The target is a CENP-V/GFA domain-containing protein: MPEARTYHGQCHCGAVRYEATTDLSSLADCNCSRCRRLGWIMQSLPAENFRLISGEDRLTLYHFNTMGIDHLFCATCGIESFARGHDGEGRELVMINVNCLEDAPPVDRAAISHWDGASF

The starting nanobody, numbered sequentially: EVQLVESGGGLVQPGGSLRLSCAASGGTSDFYAIGWFRQAPGKEREFVAAIFEIFGLYAYADSVKGRFTISADNSKNTAYLQMNSLKPEDTAVYYCAKSDSDGRTDWGQGTLVTVSS

Predicted structure:
Amino acid sequence: MPEARTYHGQCHCGAVRYEATTDLSSLADCNCSRCRRLGWIMQSLPAENFRLISGEDRLTLYHFNTMGIDHLFCATCGIESFARGHDGEGRELVMINVNCLEDAPPVDRAAISHWDGASF
Amino acid sequence: EVQLVESGGGLVQPGGSLRLSCAASGGTSDFYAIGWFRQAPGKEREFVAAIFEIFGLYAYADSVKGRFTISADNSKNTAYLQMNSLKPEDTAVYYCAKSDSDGRTDWGQGTLVTVSS
Repeated sequence: MPEARTYHGQCHCGAVRYEATTDLSSLADCNCSRCRRLGWIMQSLPAENFRLISGEDRLTLYHFNTMGIDHLFCATCGIESFARGHDGEGRELVMINVNCLEDAPPVDRAAISHWDGASF
Repeated sequence: EVQLVESGGGLVQPGGSLRLSCAASGGTSDFYAIGWFRQAPGKEREFVAAIFEIFGLYAYADSVKGRFTISADNSKNTAYLQMNSLKPEDTAVYYCAKSDSDGRTDWGQGTLVTVSS
């Protein structure tokens, strides 16, 4: 398993940029209606391990009233490079789109947990 | 075989509180998600609250934020929904659902909550 490292993520056009510190140990995808259309591979991390470098004013919030997740996508290129949520103590979490990491190793597809969120 | 048993429903006055429990037996001890849904008469089932253990995420419907709190005791394989400041529009049958690491989602039979004066 890789050690925790700081990775650099961005949307497609580069307007939204961030750093995320993670060991990439909990990769997941989901077949719910939003996630299957987005096609992302998620890694959750505490907000203190996430730092938005630029593009806050380029993000569009999409919040559909089902799960309390703040989906954030670039207003220019449409890419959701991360989303925000909360843990059980009300602390902020960030779910990064691993496909948006510029310096991460190739994803081992066999290590992805496949959640049947459409049935939930 | 996974079985989910909800309890704690009942009749309560507006402004009151109830605590629902969802005890799970069978299945795997690891789970991806556990949560609560509700269905009022003549309406579709709607999401209330969930713990998405796979992400470490706790989520609430906007209509219950600040009033309801979901929690879990994994050693007892049990989830709870603390419902405070109840309103008549919270009247519904409340269902527990659990999504195990095997990808299965199982549902309880429901417990009725009635909020009326």

All structures and binding effects here are computed, so treat them as plausible estimates rather than measurements.

## Round 1

The binder's replacements are glycine 35 to lysine, phenylalanine 52 to methionine and tyrosine 58 to phenylalanine. Versus the starting design, this variant is probably a far weaker binder. No reliable pose emerges. Gly35 lay close to the target's Phe120, so lysine may bring bulk and charge into a tight, hydrophobic spot, though any of the three could be responsible.

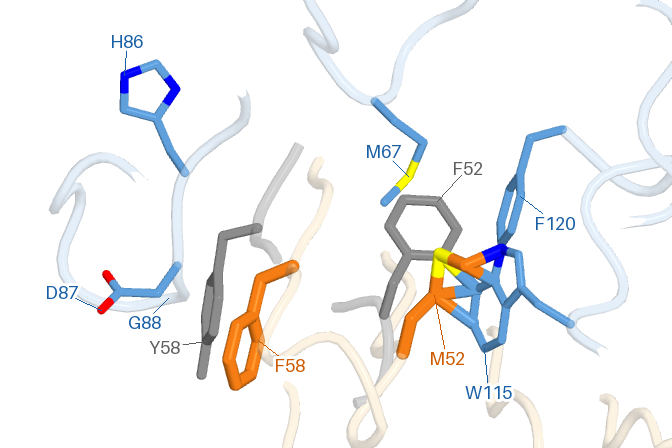
Positions 52 and 58 near target Met67, His86 and Trp115, with old side chains gray, new ones orange and target residues blue. Here and below, any dashes link polar atoms that lie close in one sampled model; the discussion ignores those that don't recur across predictions.

## Round 2

With phenylalanine 55 to arginine, alanine 97 to leucine and glycine 103 to arginine, predicted recognition of the target is poorer. In CDR3, Arg103 gains a salt bridge to target Asp29. In CDR2, however, Arg55 loses the ring's contact with target Ala28, and charge may suit the nonpolar patch around target Met42 badly.

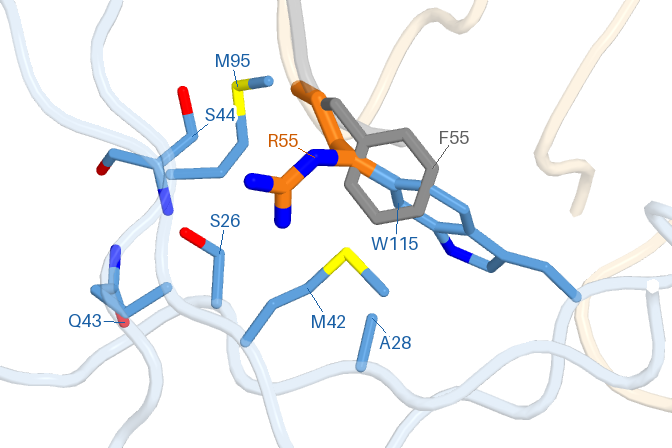
Phenylalanine 55 to arginine, by target Ala28, Met42 and Ser44.

## Round 3

Tyrosine 32 to phenylalanine plus glycine 56 to leucine appears detrimental to predicted binding. Position 32, in CDR1, still rests on target Trp115, while Leu56 only grazes the target. Binder Ser99 loses its hydrogen bond to Trp115, perhaps because the loops adjust to the added bulk.

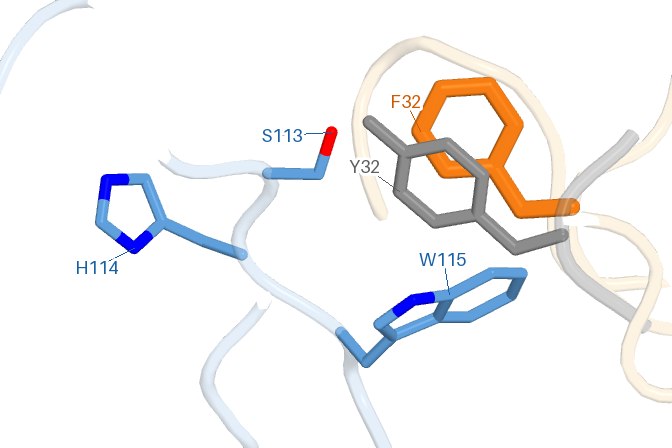
Tyrosine 32 to phenylalanine, by target Ser113, His114 and Trp115.

## Round 4

Once leucine 57 to glutamine and tyrosine 58 to histidine are introduced, the modelled interaction weakens. The pose shifts. Gln57 trades packing against target Ile69, Gly85 and His86 for a hydrogen bond to the target's Met67 backbone. His58 loses the backbone pairing with His86, which may have helped anchor CDR2.

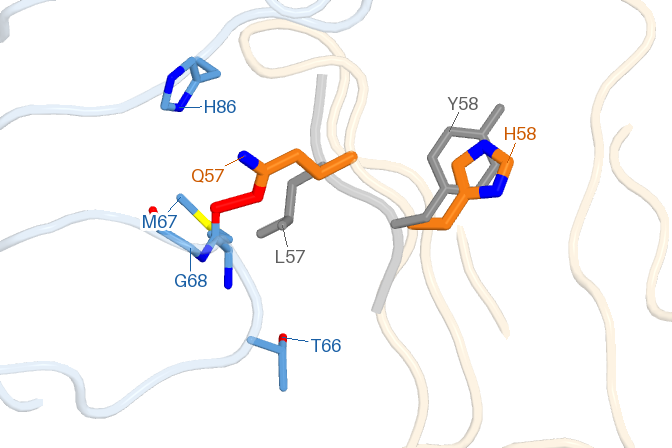
Replacements at 57 and 58 near target Met67 and His86, with the old binder overlaid on the new pose.

## Round 5

Versus the running best, the variant with glycine 56 to lysine and serine 99 to tryptophan is probably the weaker binder. Lys56 makes little contact. Trp99 lies against target Trp115, Asp116 and Phe120 but gives up serine's hydrogen bond, and binder Thr105 loses Phe120, suggesting crowding.

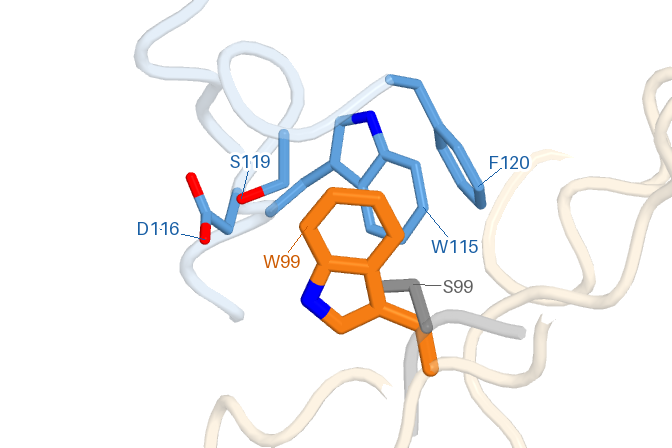
Serine 99 to tryptophan, by target Trp115, Asp116 and Phe120.

## Round 6

With alanine 33 to glutamate and phenylalanine 55 to proline, computed recognition is poorer. The binder docks differently: position 33 leaves target Trp115 and Phe120 to hydrogen-bond with target Thr66, and Pro55 keeps only Trp115. A carboxylate is probably unwelcome against those rings, and proline lacks a backbone NH to donate.

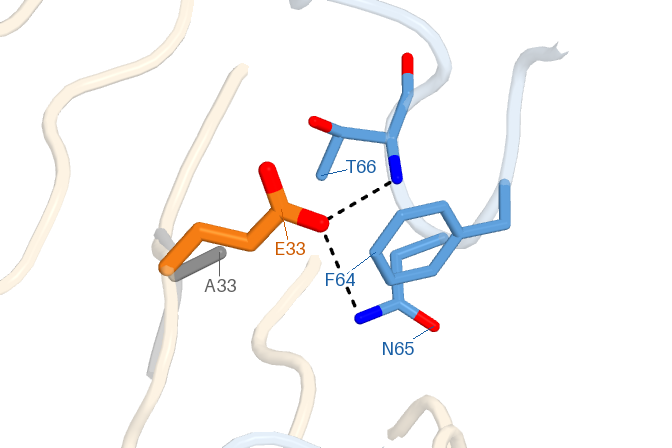
Alanine 33 to glutamate, by target Asn65 and Thr66, with the old binder overlaid on the new pose.

## Round 7

Phenylalanine 52 to isoleucine, serine 101 to asparagine and glycine 103 to tyrosine together appear beneficial to predicted binding, and all are carried forward. Where glycine hardly reached the target, Tyr103 covers target Asp29, Asn31 and His114 through Asp116, hydrogen-bonding to Asp29 and His114. Binder residues 101 to 103 all bond to the His114 backbone. This plausibly outweighs Ile52 keeping target Trp115 but losing Met67 and Phe120.

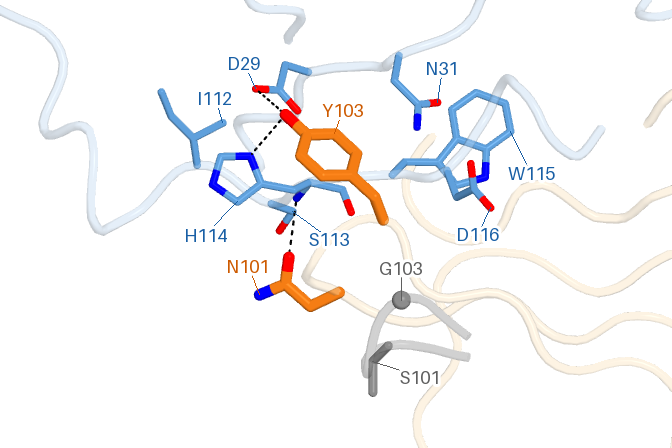
Glycine 103 to tyrosine and serine 101 to asparagine, by target Asp29 and His114.

## Round 8

Once tyrosine 32 to phenylalanine and leucine 57 to aspartate are introduced, the modelled interaction persists about unaltered, so the running best stays. Phe32 loses a hydrogen bond to target Ser113 but reaches Asp116 and Gly117. Asp57 lets go of target Ile69 and Gly85, suggesting that this packing is dispensable here.

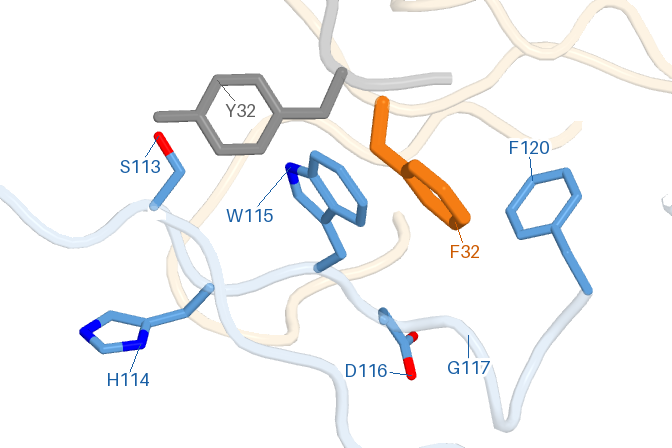
Tyrosine 32 to phenylalanine, by target Ser113 through Gly117.

## Round 9

Versus the running best, the variant with tyrosine 103 to arginine and arginine 104 to alanine is probably the weaker binder. Position 104 only brushes target Asp116 either way. Arg103 forms a salt bridge with target Asp29, but positions 102 and 103 lose their backbone pairing with target His114. Charge apparently cannot replace tyrosine's fit.

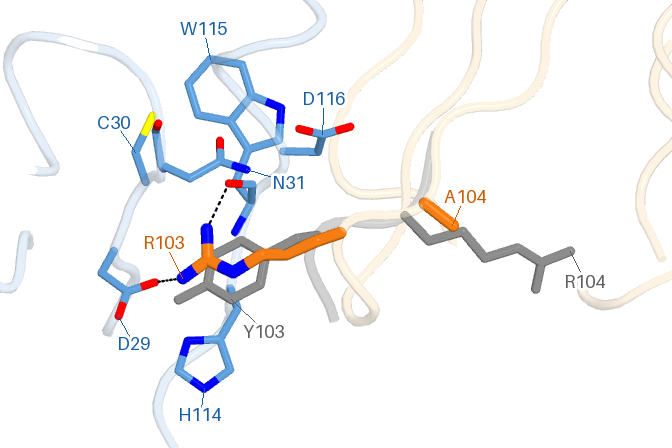
Replacements at 103 and 104, by target Asp29, His114 and Asp116.

## Round 10

With phenylalanine 55 to tryptophan and tyrosine 103 to isoleucine, predicted recognition is poorer. Trp55 keeps the same neighbours but drops the backbone hydrogen bond to target Ser44. Ile103, shorter and nonpolar, touches only target His114 and Asp116 and makes none of tyrosine's hydrogen bonds. Either loss could matter.

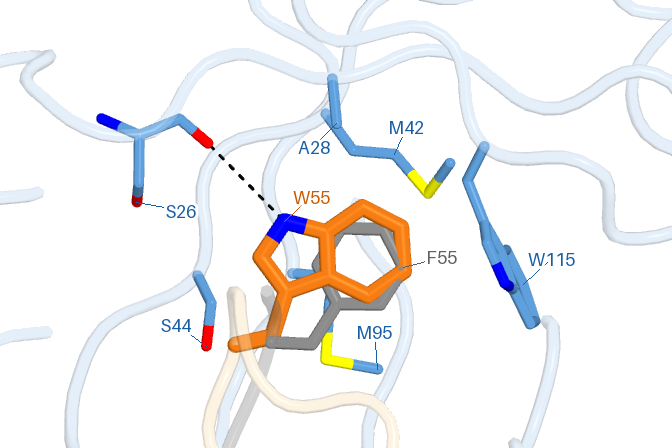
Phenylalanine 55 to tryptophan, by target Met42, Ser44 and Trp115.

## Round 11

Alanine 33 to glycine plus isoleucine 34 to valine appears beneficial to predicted binding, and both are kept. Position 33 withdraws from target Trp115 and Phe120, Val34 stays marginal, and binder Ser99 now packs against Trp115. Smaller residues may let the rings settle better, but the contacts do not clearly explain the gain.

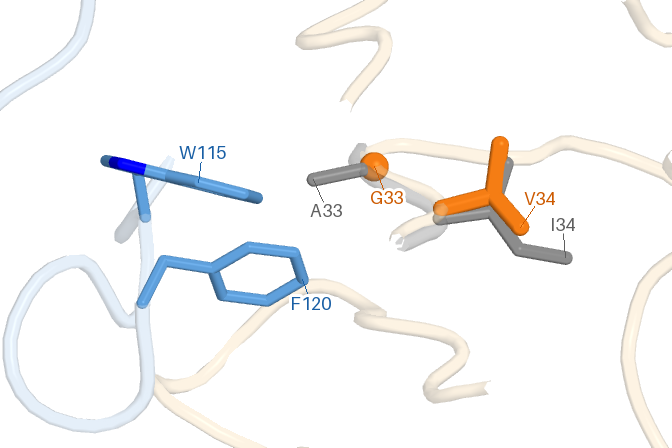
Alanine 33 to glycine and isoleucine 34 to valine, by target Trp115 and Phe120.

## Round 12

Once tyrosine 58 to asparagine and aspartate 102 to lysine are introduced, the computed interaction holds about steady, and neither is adopted. Asn58 keeps its backbone pairing with target His86 and adds a bond to the Gly88 backbone. Lys102 still pairs with target His114. Main-chain bonding may explain why such different side chains are tolerated.

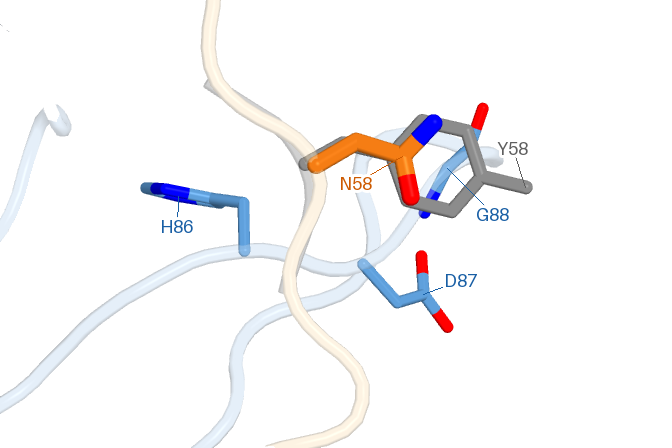
Tyrosine 58 to asparagine, by target His86, Asp87 and Gly88.

## Round 13

Versus the running best, the variant with glycine 35 to isoleucine, phenylalanine 55 to tryptophan and asparagine 101 to glutamine is probably much weaker. Trp55 retains its contacts and Gln101 bonds to target Ser113 and His114. Ile35 presses against target Trp115 and Phe120, while binder Ala50 loses Phe120 and Asp102 loses His114. As in round 1, position 35 may lack room.

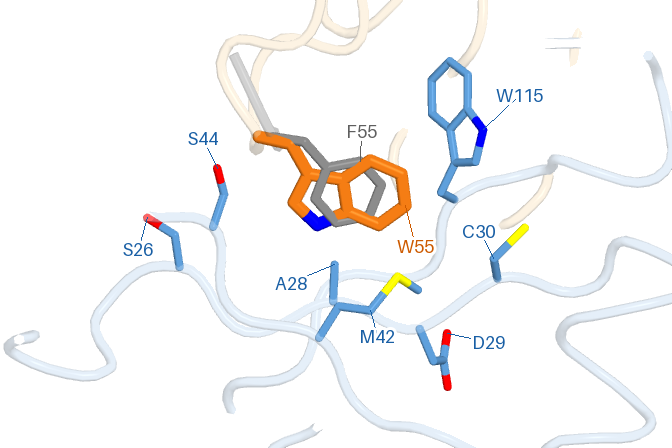
Phenylalanine 55 to tryptophan, by target Ala28, Met42 and Ser44.

## Round 14

With glutamate 53 to arginine, asparagine 101 to serine and tyrosine 103 to proline, predicted recognition is far poorer. Position 53 has no stable contact either way. Ser101 disengages, Pro103 has neither tyrosine's reach nor its backbone NH, and CDR3's hydrogen bonds to target His114 disappear, the likeliest cause.

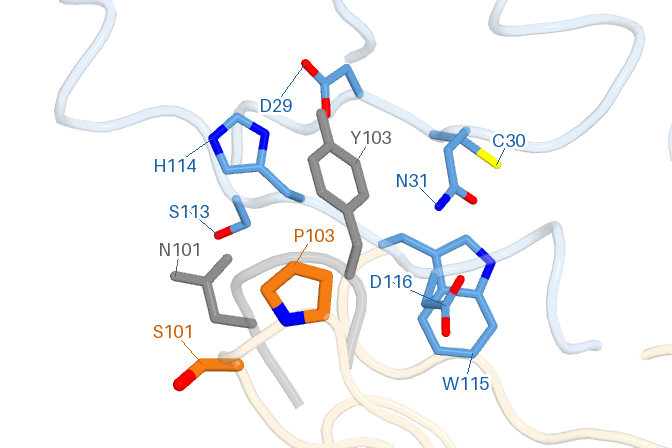
Tyrosine 103 to proline and asparagine 101 to serine, by target Asp29 and His114.

## Round 15

Tyrosine 32 to leucine plus arginine 104 to lysine appears beneficial to predicted binding, and both join the running best. By now Tyr32 packs only against target Ser113, whereas Leu32 also reaches Trp115. Lys104 remains peripheral near target Asp116, so the added hydrophobic contact is the more plausible explanation.

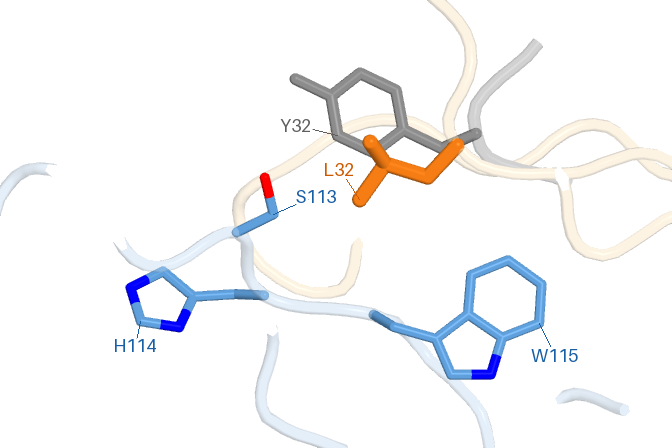
Tyrosine 32 to leucine, by target Ser113 and Trp115.

## Round 16

Once phenylalanine 55 to tryptophan and tyrosine 58 to asparagine are introduced, the modelled interaction weakens. Asn58 preserves tyrosine's contacts, while Trp55 swaps target Ala28 for Trp115. Since Asn58 was tolerated in round 12, the larger ring is the likelier problem.

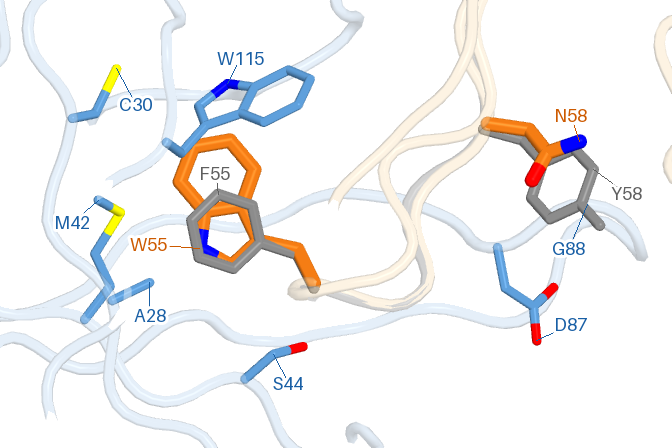
Replacements at 55 and 58, by target Met42, Ser44 and Asp87.

## Round 17

Versus the running best, the variant with glycine 33 to tyrosine, isoleucine 52 to leucine and tyrosine 58 to asparagine is probably far weaker. Leu52 keeps target Trp115. Tyr33 pushes against Trp115 and Phe120, binder Leu57 loses its packing, and the backbone partner of position 58 switches from target His86 to Gly88. Bulk at 33 may be displacing the binder.

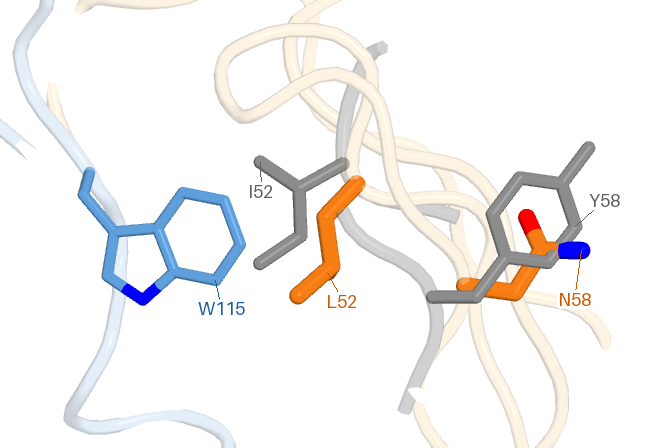
Replacements at 52 and 58 with target Trp115, the old binder overlaid on the new pose.

## The resulting design

The overall best comes from round 15: EVQLVESGGGLVQPGGSLRLSCAASGGTSDFLGVGWFRQAPGKEREFVAAIIEIFGLYAYADSVKGRFTISADNSKNTAYLQMNSLKPEDTAVYYCAKSDNDYKTDWGQGTLVTVSS

It carries Leu32, Gly33, Val34, Ile52, Asn101, Tyr103 and Lys104, and is predicted to bind far better than the starting design, with a confidently modelled interface.

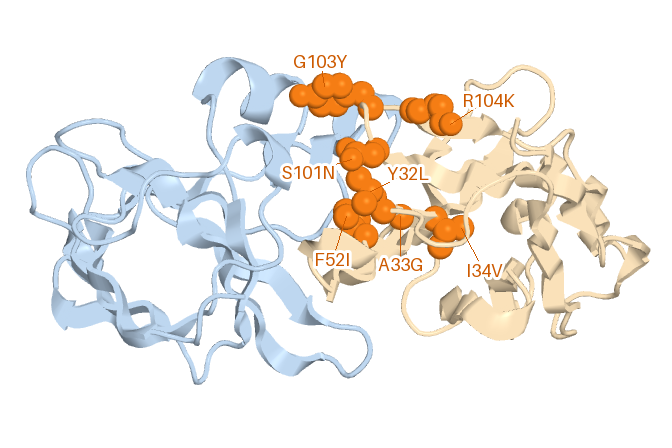
The final complex, target pale blue and binder pale orange, with changed side chains as orange spheres.

The predictions favor surrounding the target's Trp115 and Phe120 with binder Leu32, Phe37, Ala50, Ile52 and Ser99, mostly hydrophobic residues, while keeping positions 33 and 35 tiny. They favor bonding CDR3 residues 101 to 103 to target His114, with tyrosine at 103 offering both a broad ring and a hydroxyl near target Asp29. In CDR2, they favor phenylalanine at 55 against target Ala28, Met42 and Ser44, and backbone pairing between position 58 and target His86. Side chains at 57, 58 and 102 look more negotiable.

Because replacements came in groups, individual blame is uncertain. Still, the predictions argue against bulk or charge at 33 and 35, enlarging 56 or 99, arginine, proline or tryptophan at 55, and arginine, isoleucine or proline at 103.